# Mutations at the interface of a minibinder with MraZ

The target was the transcriptional regulator MraZ from Bacillota.

Target sequence: MEGIYEHTIDAKGRLFIPAKIREELGETFYVTLSSETCLAAYSQEKWQKMKEKVNAMNTIAQKRARPLFAHAAKCELDGQGRILLPQNLRDFAGLLKDVTVVGCGETAEFWDSAAWAKTDTQEVTPENIKQMFMELDF

Starting minibinder sequence: SSEREELERKLRKLRAFLRFVEEYRGRLVYYYVKLKRDGAADEEFLELIRRHIPLLAELMEEVMEKIREVMEKLAAL

Co-folded model of the target and the binder:
């Protein structure tokens, strides 16, 4: 999954999912907490692999993974390409109105747009971009 | 020739890189306008974005100069 998309979430928690992200997530997918202050979305296939991986872990590691599963929401696209996010997940990620959807390879992420702007600007700077250009050495 | 093919490949890479920098600069302008309008970021962060935008414009000019250099080499073959 790839790209950065700007959308809004409404007061009831409905969020439009970009078409290119929908193609990889499918009609039904899982959304839960992330190690960052954002939400992570997983296709059914990816979600099943994660469950199998955690089930193979020791008891301590399984306990650490418990919040991931306990707070997960199974989301289903409506006829307009939207999902409904539960209030607890919106509260965790600070999703009030402006949401940035980010493709992150095998997952998608949902960010408060101001938090994403800060993260994006920290990871991709003019100095880093210029250094990449200079290293290409044409 | 092999030299022509190599220069053409470099040109495609440079143009792709220019598009990336242009798109990223456009995102910074979008962040600035939206966050300032909505009061959604502190002034220190907004000022950081404002400083970054012209630096990217300068980089775009450097990339465009390199593109022109490659095009001149291709024309000389």
């Amino acid at each position: 999954m790839e790209g950065i998309y700007e959308h809004t979430i409404d007061a009831k928690g409905r969020l439009f999912i970009p078409a290119k992200i929908r193609e990889e997530l499918g009609e039904t997918f899982y959304v839960t907490l992330s190690s960052e202050t954002c939400l992570a979305a997983y296709s059914q296939e990816k979600w099943q692999k994660m469950k199998e991986k955690v089930n193979a872990m020791n008891t301590i590691a399984q306990k650490r993974a418990r919040p991931l599963f306990a707070h997960a929401a199974k989301c289903e696209l409506d006829g307009q390409g939207r999902i409904l996010l539960p209030q607890n997940l919106r509260d965790f990620a600070g999703l009030l109105k402006d949401v940035t959807v980010v493709g992150c390879g095998e997952t998608a992420e949902f960010w408060d747009s101001a938090a994403w702007a800060k993260t994006d600007t920290q990871e991709v700077t003019p100095e880093n971009i210029k250094q990449m250009f200079m290293e290409l050495d044409f | 020739s092999s030299e022509r093919e190599e220069l053409e490949r470099k040109l495609r890479k440079l143009r792709a890189f220019l598009r990336f920098v242009e798109e990223y600069r456009g995102r910074l302008v979008y962040y600035y306008v939206k966050l300032k309008r909505d009061g959604a970021a502190d002034e220190e962060f907004l000022e950081l974005i404002r400083r970054h935008i012209p630096l990217l414009a300068e980089l775009m000019e450097e990339v465009m100069e390199k593109i022109r250099e490659v095009m001149e080499k291709l024309a000389a073959l």

Every structure and binding outcome described here was predicted by computation rather than measured.

## Helix 2 and its surroundings

As a result of Y30E+L56I, predicted affinity decreased. In the starting design, Y30 in helix 1 had rested against the target's E6, and L56 in helix 2 against its P126. The variant could not be placed reliably on the target. A glutamate facing E6 might be repelled, but the two mutations were not tested apart.

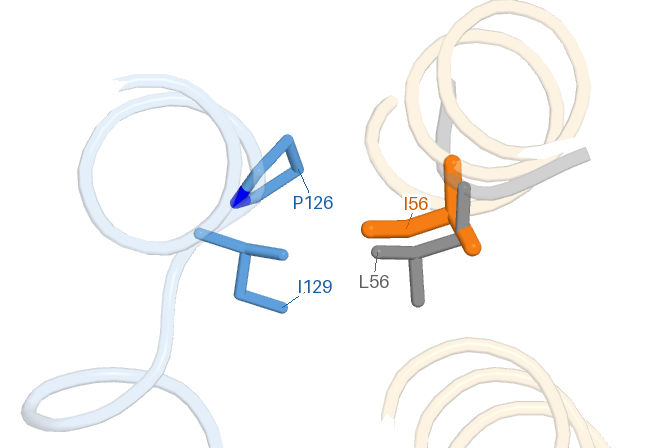
Binder mutation L56I near target P126 and I129, with the old side chain in gray, the new one in orange and target residues in blue. Only one of the repeated predictions is pictured each time, with dashes for its possible hydrogen bonds; the discussion ignores those that don't recur across predictions.

The next variant carried F45W+L59Y, and its modelled affinity worsened. Binder F45 had lain against target A117, K118 and T121, and binder L59 against target I129, K130 and F133. Both replacements were bulkier and may have crowded the interface, although the binding geometry was too uncertain to tell.

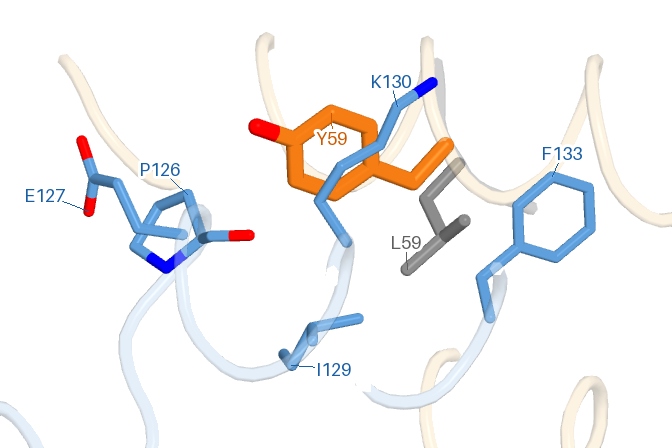
L59Y beside target P126, E127, I129, K130 and F133.

The predicted affinity of L59W+E62Y, set against the starting design, came out behind. This variant also put an aromatic ring at position 59, and it removed the charge with which binder E62 had paired with target K130. Again, no dependable model of the complex emerged.

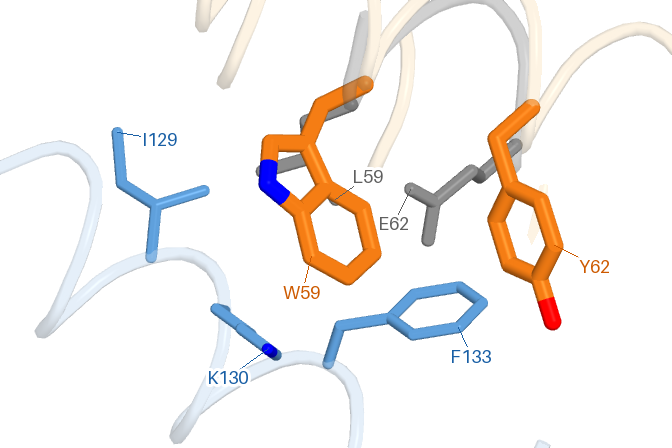
L59W+E62Y beside target I129, K130 and F133.

With H52N+L59I, computed affinity increased. Binder N52 touched target P126, as the histidine had. Binder I59 kept target I129 and K130 but exchanged F133 for P126. A compact aliphatic side chain may suit this site better than a ring, though the asparagine could also have contributed. Both mutations were carried forward.

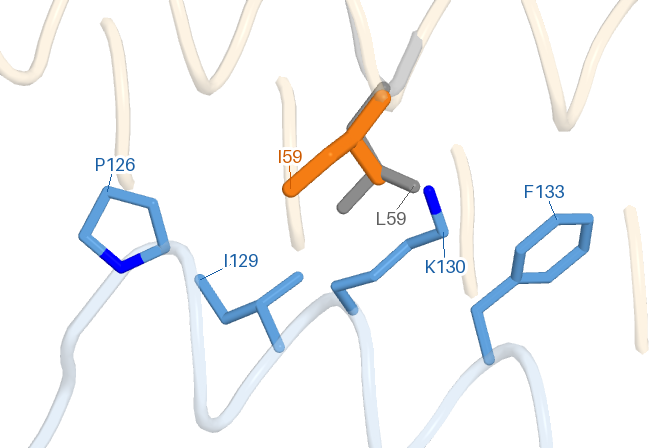
L59I beside target P126, I129, K130 and F133.

## Helix 1 and the target's C-terminal region

F17R was evaluated alone, and predicted affinity worsened. Binder F17 had sat in a hydrophobic patch formed by target I129, M132, F133 and L136. Of these the arginine kept only F133, turning to touch the target's F138 and hydrogen-bond to its backbone. The new polar contact apparently did not repay the lost packing.

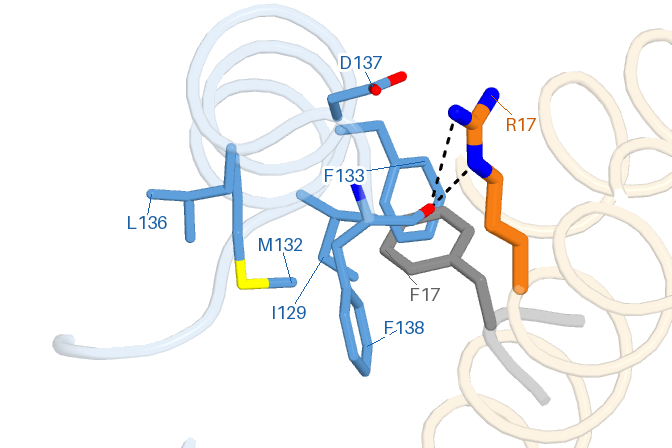
F17R among target I129, M132, F133, L136, D137 and F138.

The modelled affinity of Y24R+Y31F came out ahead of the best design so far. Binder R24 kept the tyrosine's packing and backbone hydrogen bond at target V124 and gave up I129, but added a salt bridge and a backbone hydrogen bond to D120. Binder F31, lacking a hydroxyl, lost the hydrogen bonds to target W116 and D120 and lay against S113, A114 and A117. Both mutations were retained.

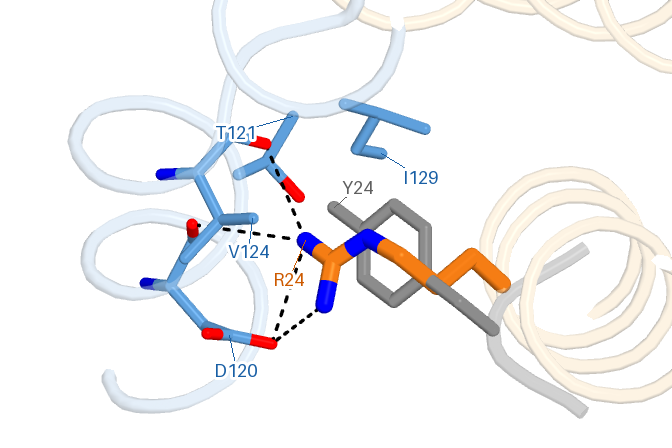
Y24R beside target D120, T121, V124 and I129.

## Packing along the two helices

As a result of F17W+K66W, predicted affinity fell. Binder W17 covered the same hydrophobic patch as the phenylalanine, and W66 leaned on target F133, which the lysine had only grazed. Elsewhere, binder K10 lost its hydrogen bond to the backbone of target F138, and binder I59 left target I129. The added bulk may have displaced neighboring contacts.

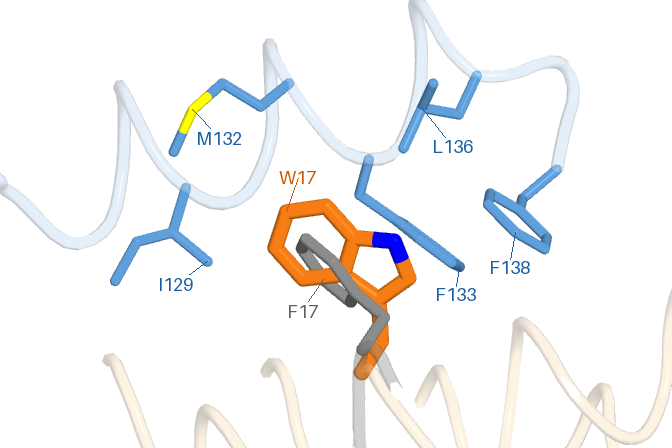
F17W among target I129, M132, F133, L136 and F138.

L28Y+L55I followed, and computed affinity worsened sharply. Binder Y28 traded the leucine's packing on target T121 for a hydrogen bond to the backbone of V124, while binder I55 stayed on target P126. Binder D42 and E44 both lost contacts with target K118. These shifts suggested that the helices had been reseated, but did not clearly explain so large a drop.

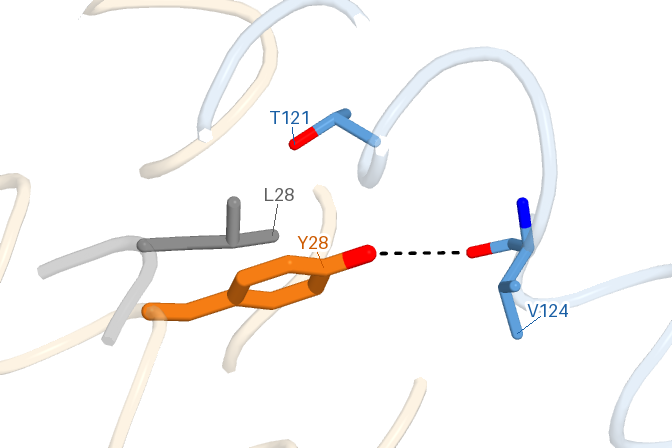
L28Y beside target T121 and V124.

Set against the best design so far, K10Y+F45E came out behind in predicted affinity. Binder Y10 moved to target L136 and D137, abandoning the lysine's packing and hydrogen bond at F138. Binder E45 formed a salt bridge with target K118 but no longer covered A117 or T121. An exposed charge pair was probably a poor substitute for the ring, although either mutation could have been responsible.

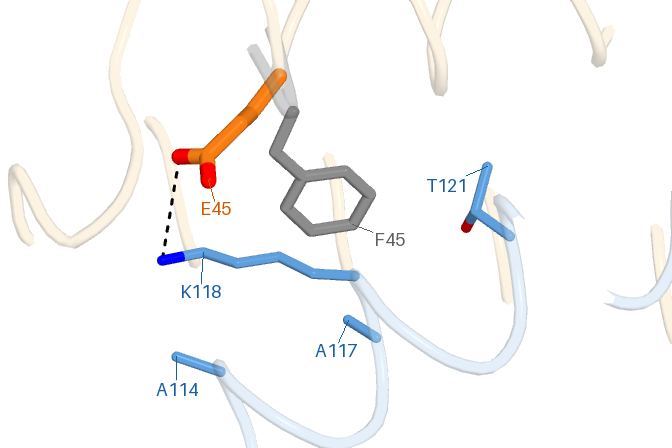
F45E beside target A114, A117, K118 and T121.

## The loop and the polar contacts

With D42H, modelled affinity held about level. Binder D42, in the loop between the helices, had formed a salt bridge with target K118, whereas the histidine found no lasting partner. Binder L35 gained a contact with target A114. The bridge therefore seemed dispensable, but the mutation was not adopted.

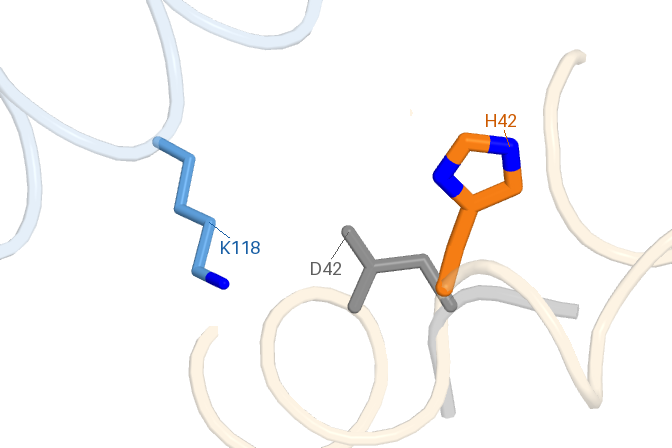
D42H near target K118.

The next variant was L28M+E62N, whose predicted affinity declined. Binder M28 rested on target T121 like the leucine, but the neutral N62 lost the salt bridge to target K130 and made no stable contact. The bridge from binder R27 to target D120 also disappeared. Weaker charge pairing was a plausible cause.

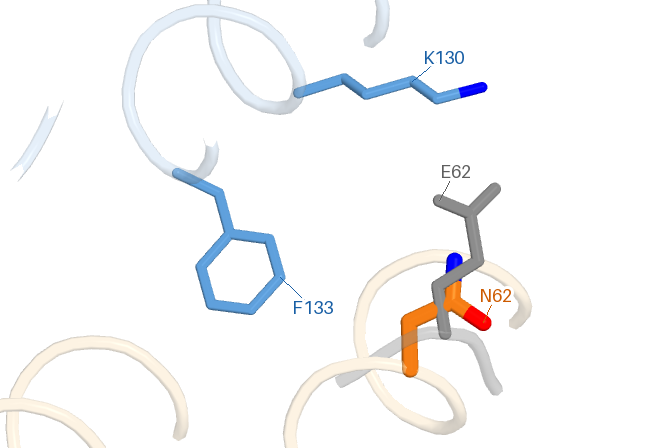
E62N near target K130 and F133.

The computed affinity of K10R+R24N trailed that of the best design so far. Binder R10 reproduced the lysine's contacts with target F138. The short, uncharged N24 merely brushed target D120, V124 and I129, without the arginine's salt bridge or backbone hydrogen bonds. Position 24 was thus the likelier source of the loss.

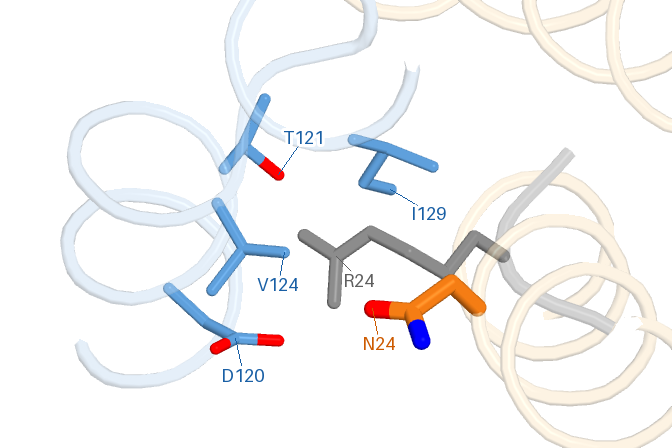
R24N near target D120, T121, V124 and I129.

As a result of R27S+L48I, predicted affinity decreased. Binder R27 had paired with target D120, whereas the serine made no persistent contact. Binder L48 had packed against target T121 and Q122, but the isoleucine only skimmed T121. Both replacements seemed to lack the necessary reach.

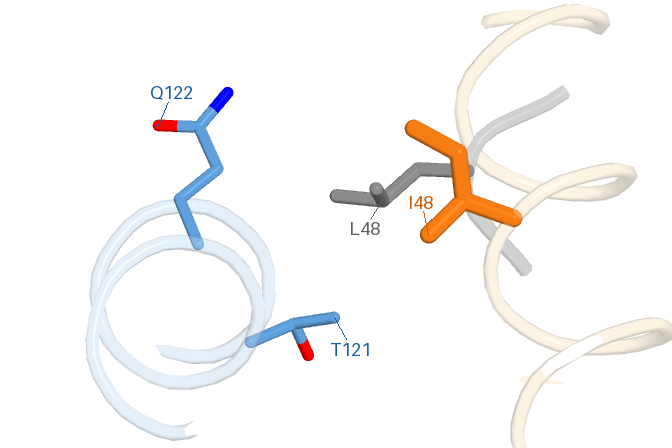
L48I near target T121 and Q122.

D42T was then examined, and modelled affinity worsened. Like the histidine, the threonine lost hold of target K118, so that loss alone could not explain the outcome. Here, binder R27 and E44 also lost their salt bridges to target D120 and K118, and binder D38 approached the like-charged target D98. The cost may have been indirect.

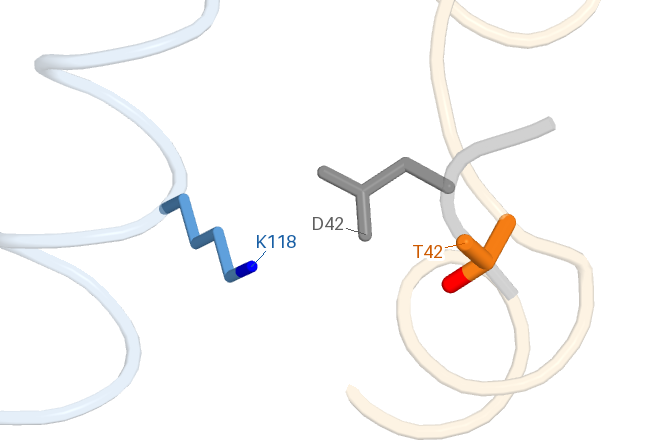
D42T near target K118.

## Around the target's D120 and I129

The predicted affinity of L28R+L55H came out behind the best design so far. Binder R28 stayed on target T121 while bonding to D120 and the backbone of V124, and binder H55 touched target E127 as well as P126. However, binder R24 lost its hydrogen bond to target V124, and binder R27 its bridge to target D120. The new arginine appeared to compete with its neighbors for the same partners.

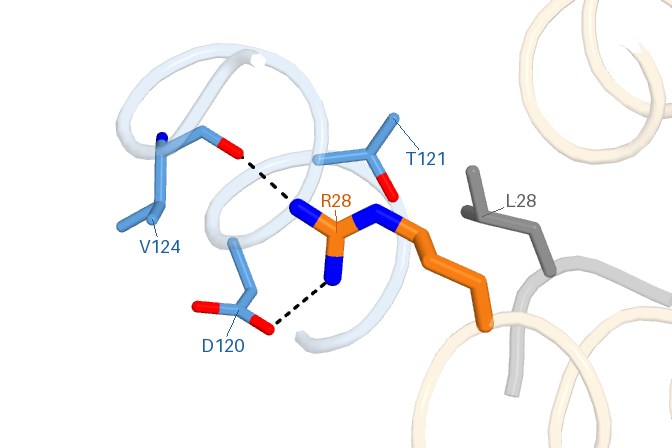
L28R beside target D120, T121 and V124.

With F17E, computed affinity dropped steeply. The mutation put a carboxylate where the binder's ring had met target I129, M132, F133 and L136, and no trustworthy bound structure was obtained. Together with F17R, this suggested that the patch tolerated charge poorly, presumably because burying a charge strips away its water.

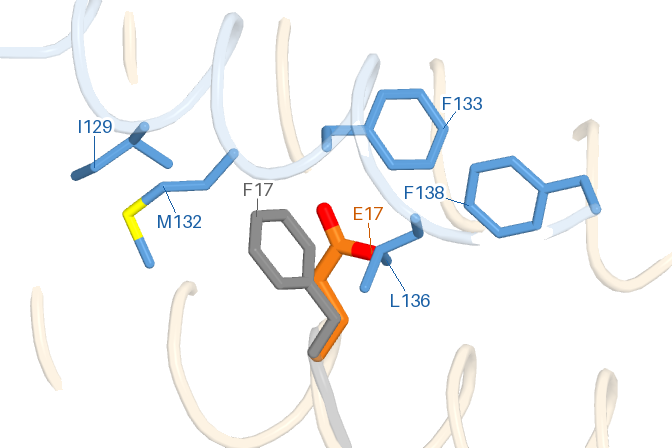
F17E, laid onto the earlier design's pose, among target I129, M132, F133, L136 and F138.

R24H+E62M came next, and predicted affinity worsened. Binder H24 kept the packing and backbone hydrogen bond at target V124 but lost D120. Binder M62 lay against target K130 and F133 in place of the glutamate's salt bridge. Each mutation removed a charge pair, so their effects could not be separated.

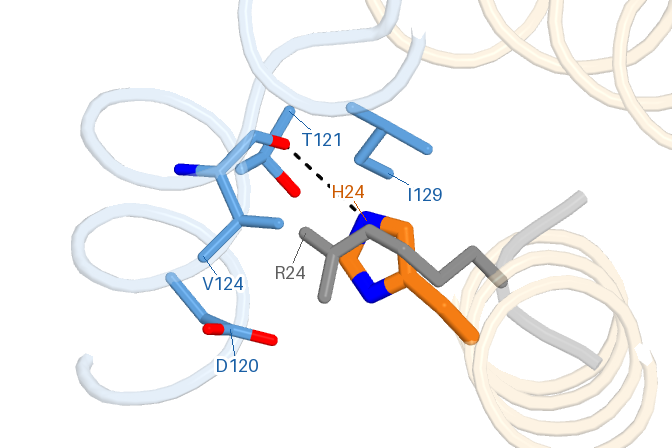
R24H near target D120, T121, V124 and I129.

The modelled affinity of F31Y, set against the best design so far, came out ahead. Restoring the binder's hydroxyl recovered the hydrogen bonds to target W116 and D120, and the ring packed on W116, A117 and D120. Binder R27 switched from target D120 to E6 and I4, while binder D42 released target K118. The mutation was kept. Since the variant now differed from the H52N+L59I design only at position 24, the earlier predicted gain could be attributed to Y24R.

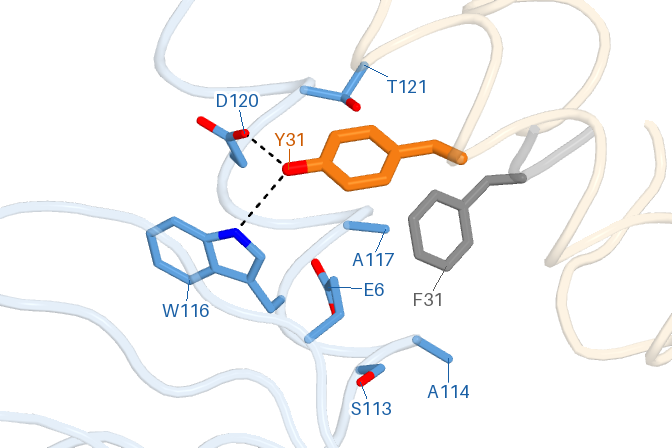
F31Y among target E6, S113, A114, W116, A117, D120 and T121.

## What the predictions favored

The best design overall carried Y24R+H52N+L59I, and its predicted binding was far better than that of the starting design, with a confidently modelled interface.

Final sequence: SSEREELERKLRKLRAFLRFVEERRGRLVYYYVKLKRDGAADEEFLELIRRNIPLLAEIMEEVMEKIREVMEKLAAL

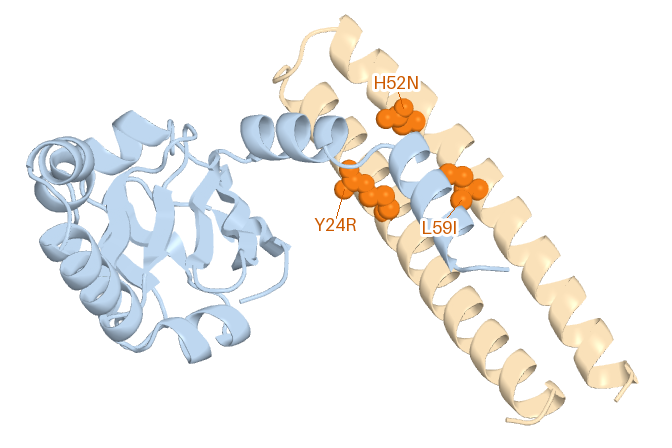
The final complex, with the target in pale blue, the binder in pale orange and the side chains that differ from the start as orange spheres.

The predictions favored a binder that combined close hydrophobic packing with well-placed polar groups. The clearest preferences were for phenylalanine at position 17, against target I129, M132, F133 and L136; arginine at 24, reaching target D120 and the V124 backbone; and tyrosine at 31, hydrogen-bonding to target W116 and D120.

Paired mutations gave less certain support for isoleucine at 59 with asparagine at 52 near target P126, phenylalanine at 45 over target A117, K118 and T121, and leucines at 28 and 48 against target T121. They likewise favored basic residues at 10 and 27, facing target F138 and E6 or D120 respectively, and glutamate at 62 opposite target K130.

The changes to avoid were a charge at position 17, short neutral side chains at 24 and, more tentatively, large rings at 28 or 59 or another arginine crowding target D120. New contacts generally brought no predicted benefit when they displaced established ones.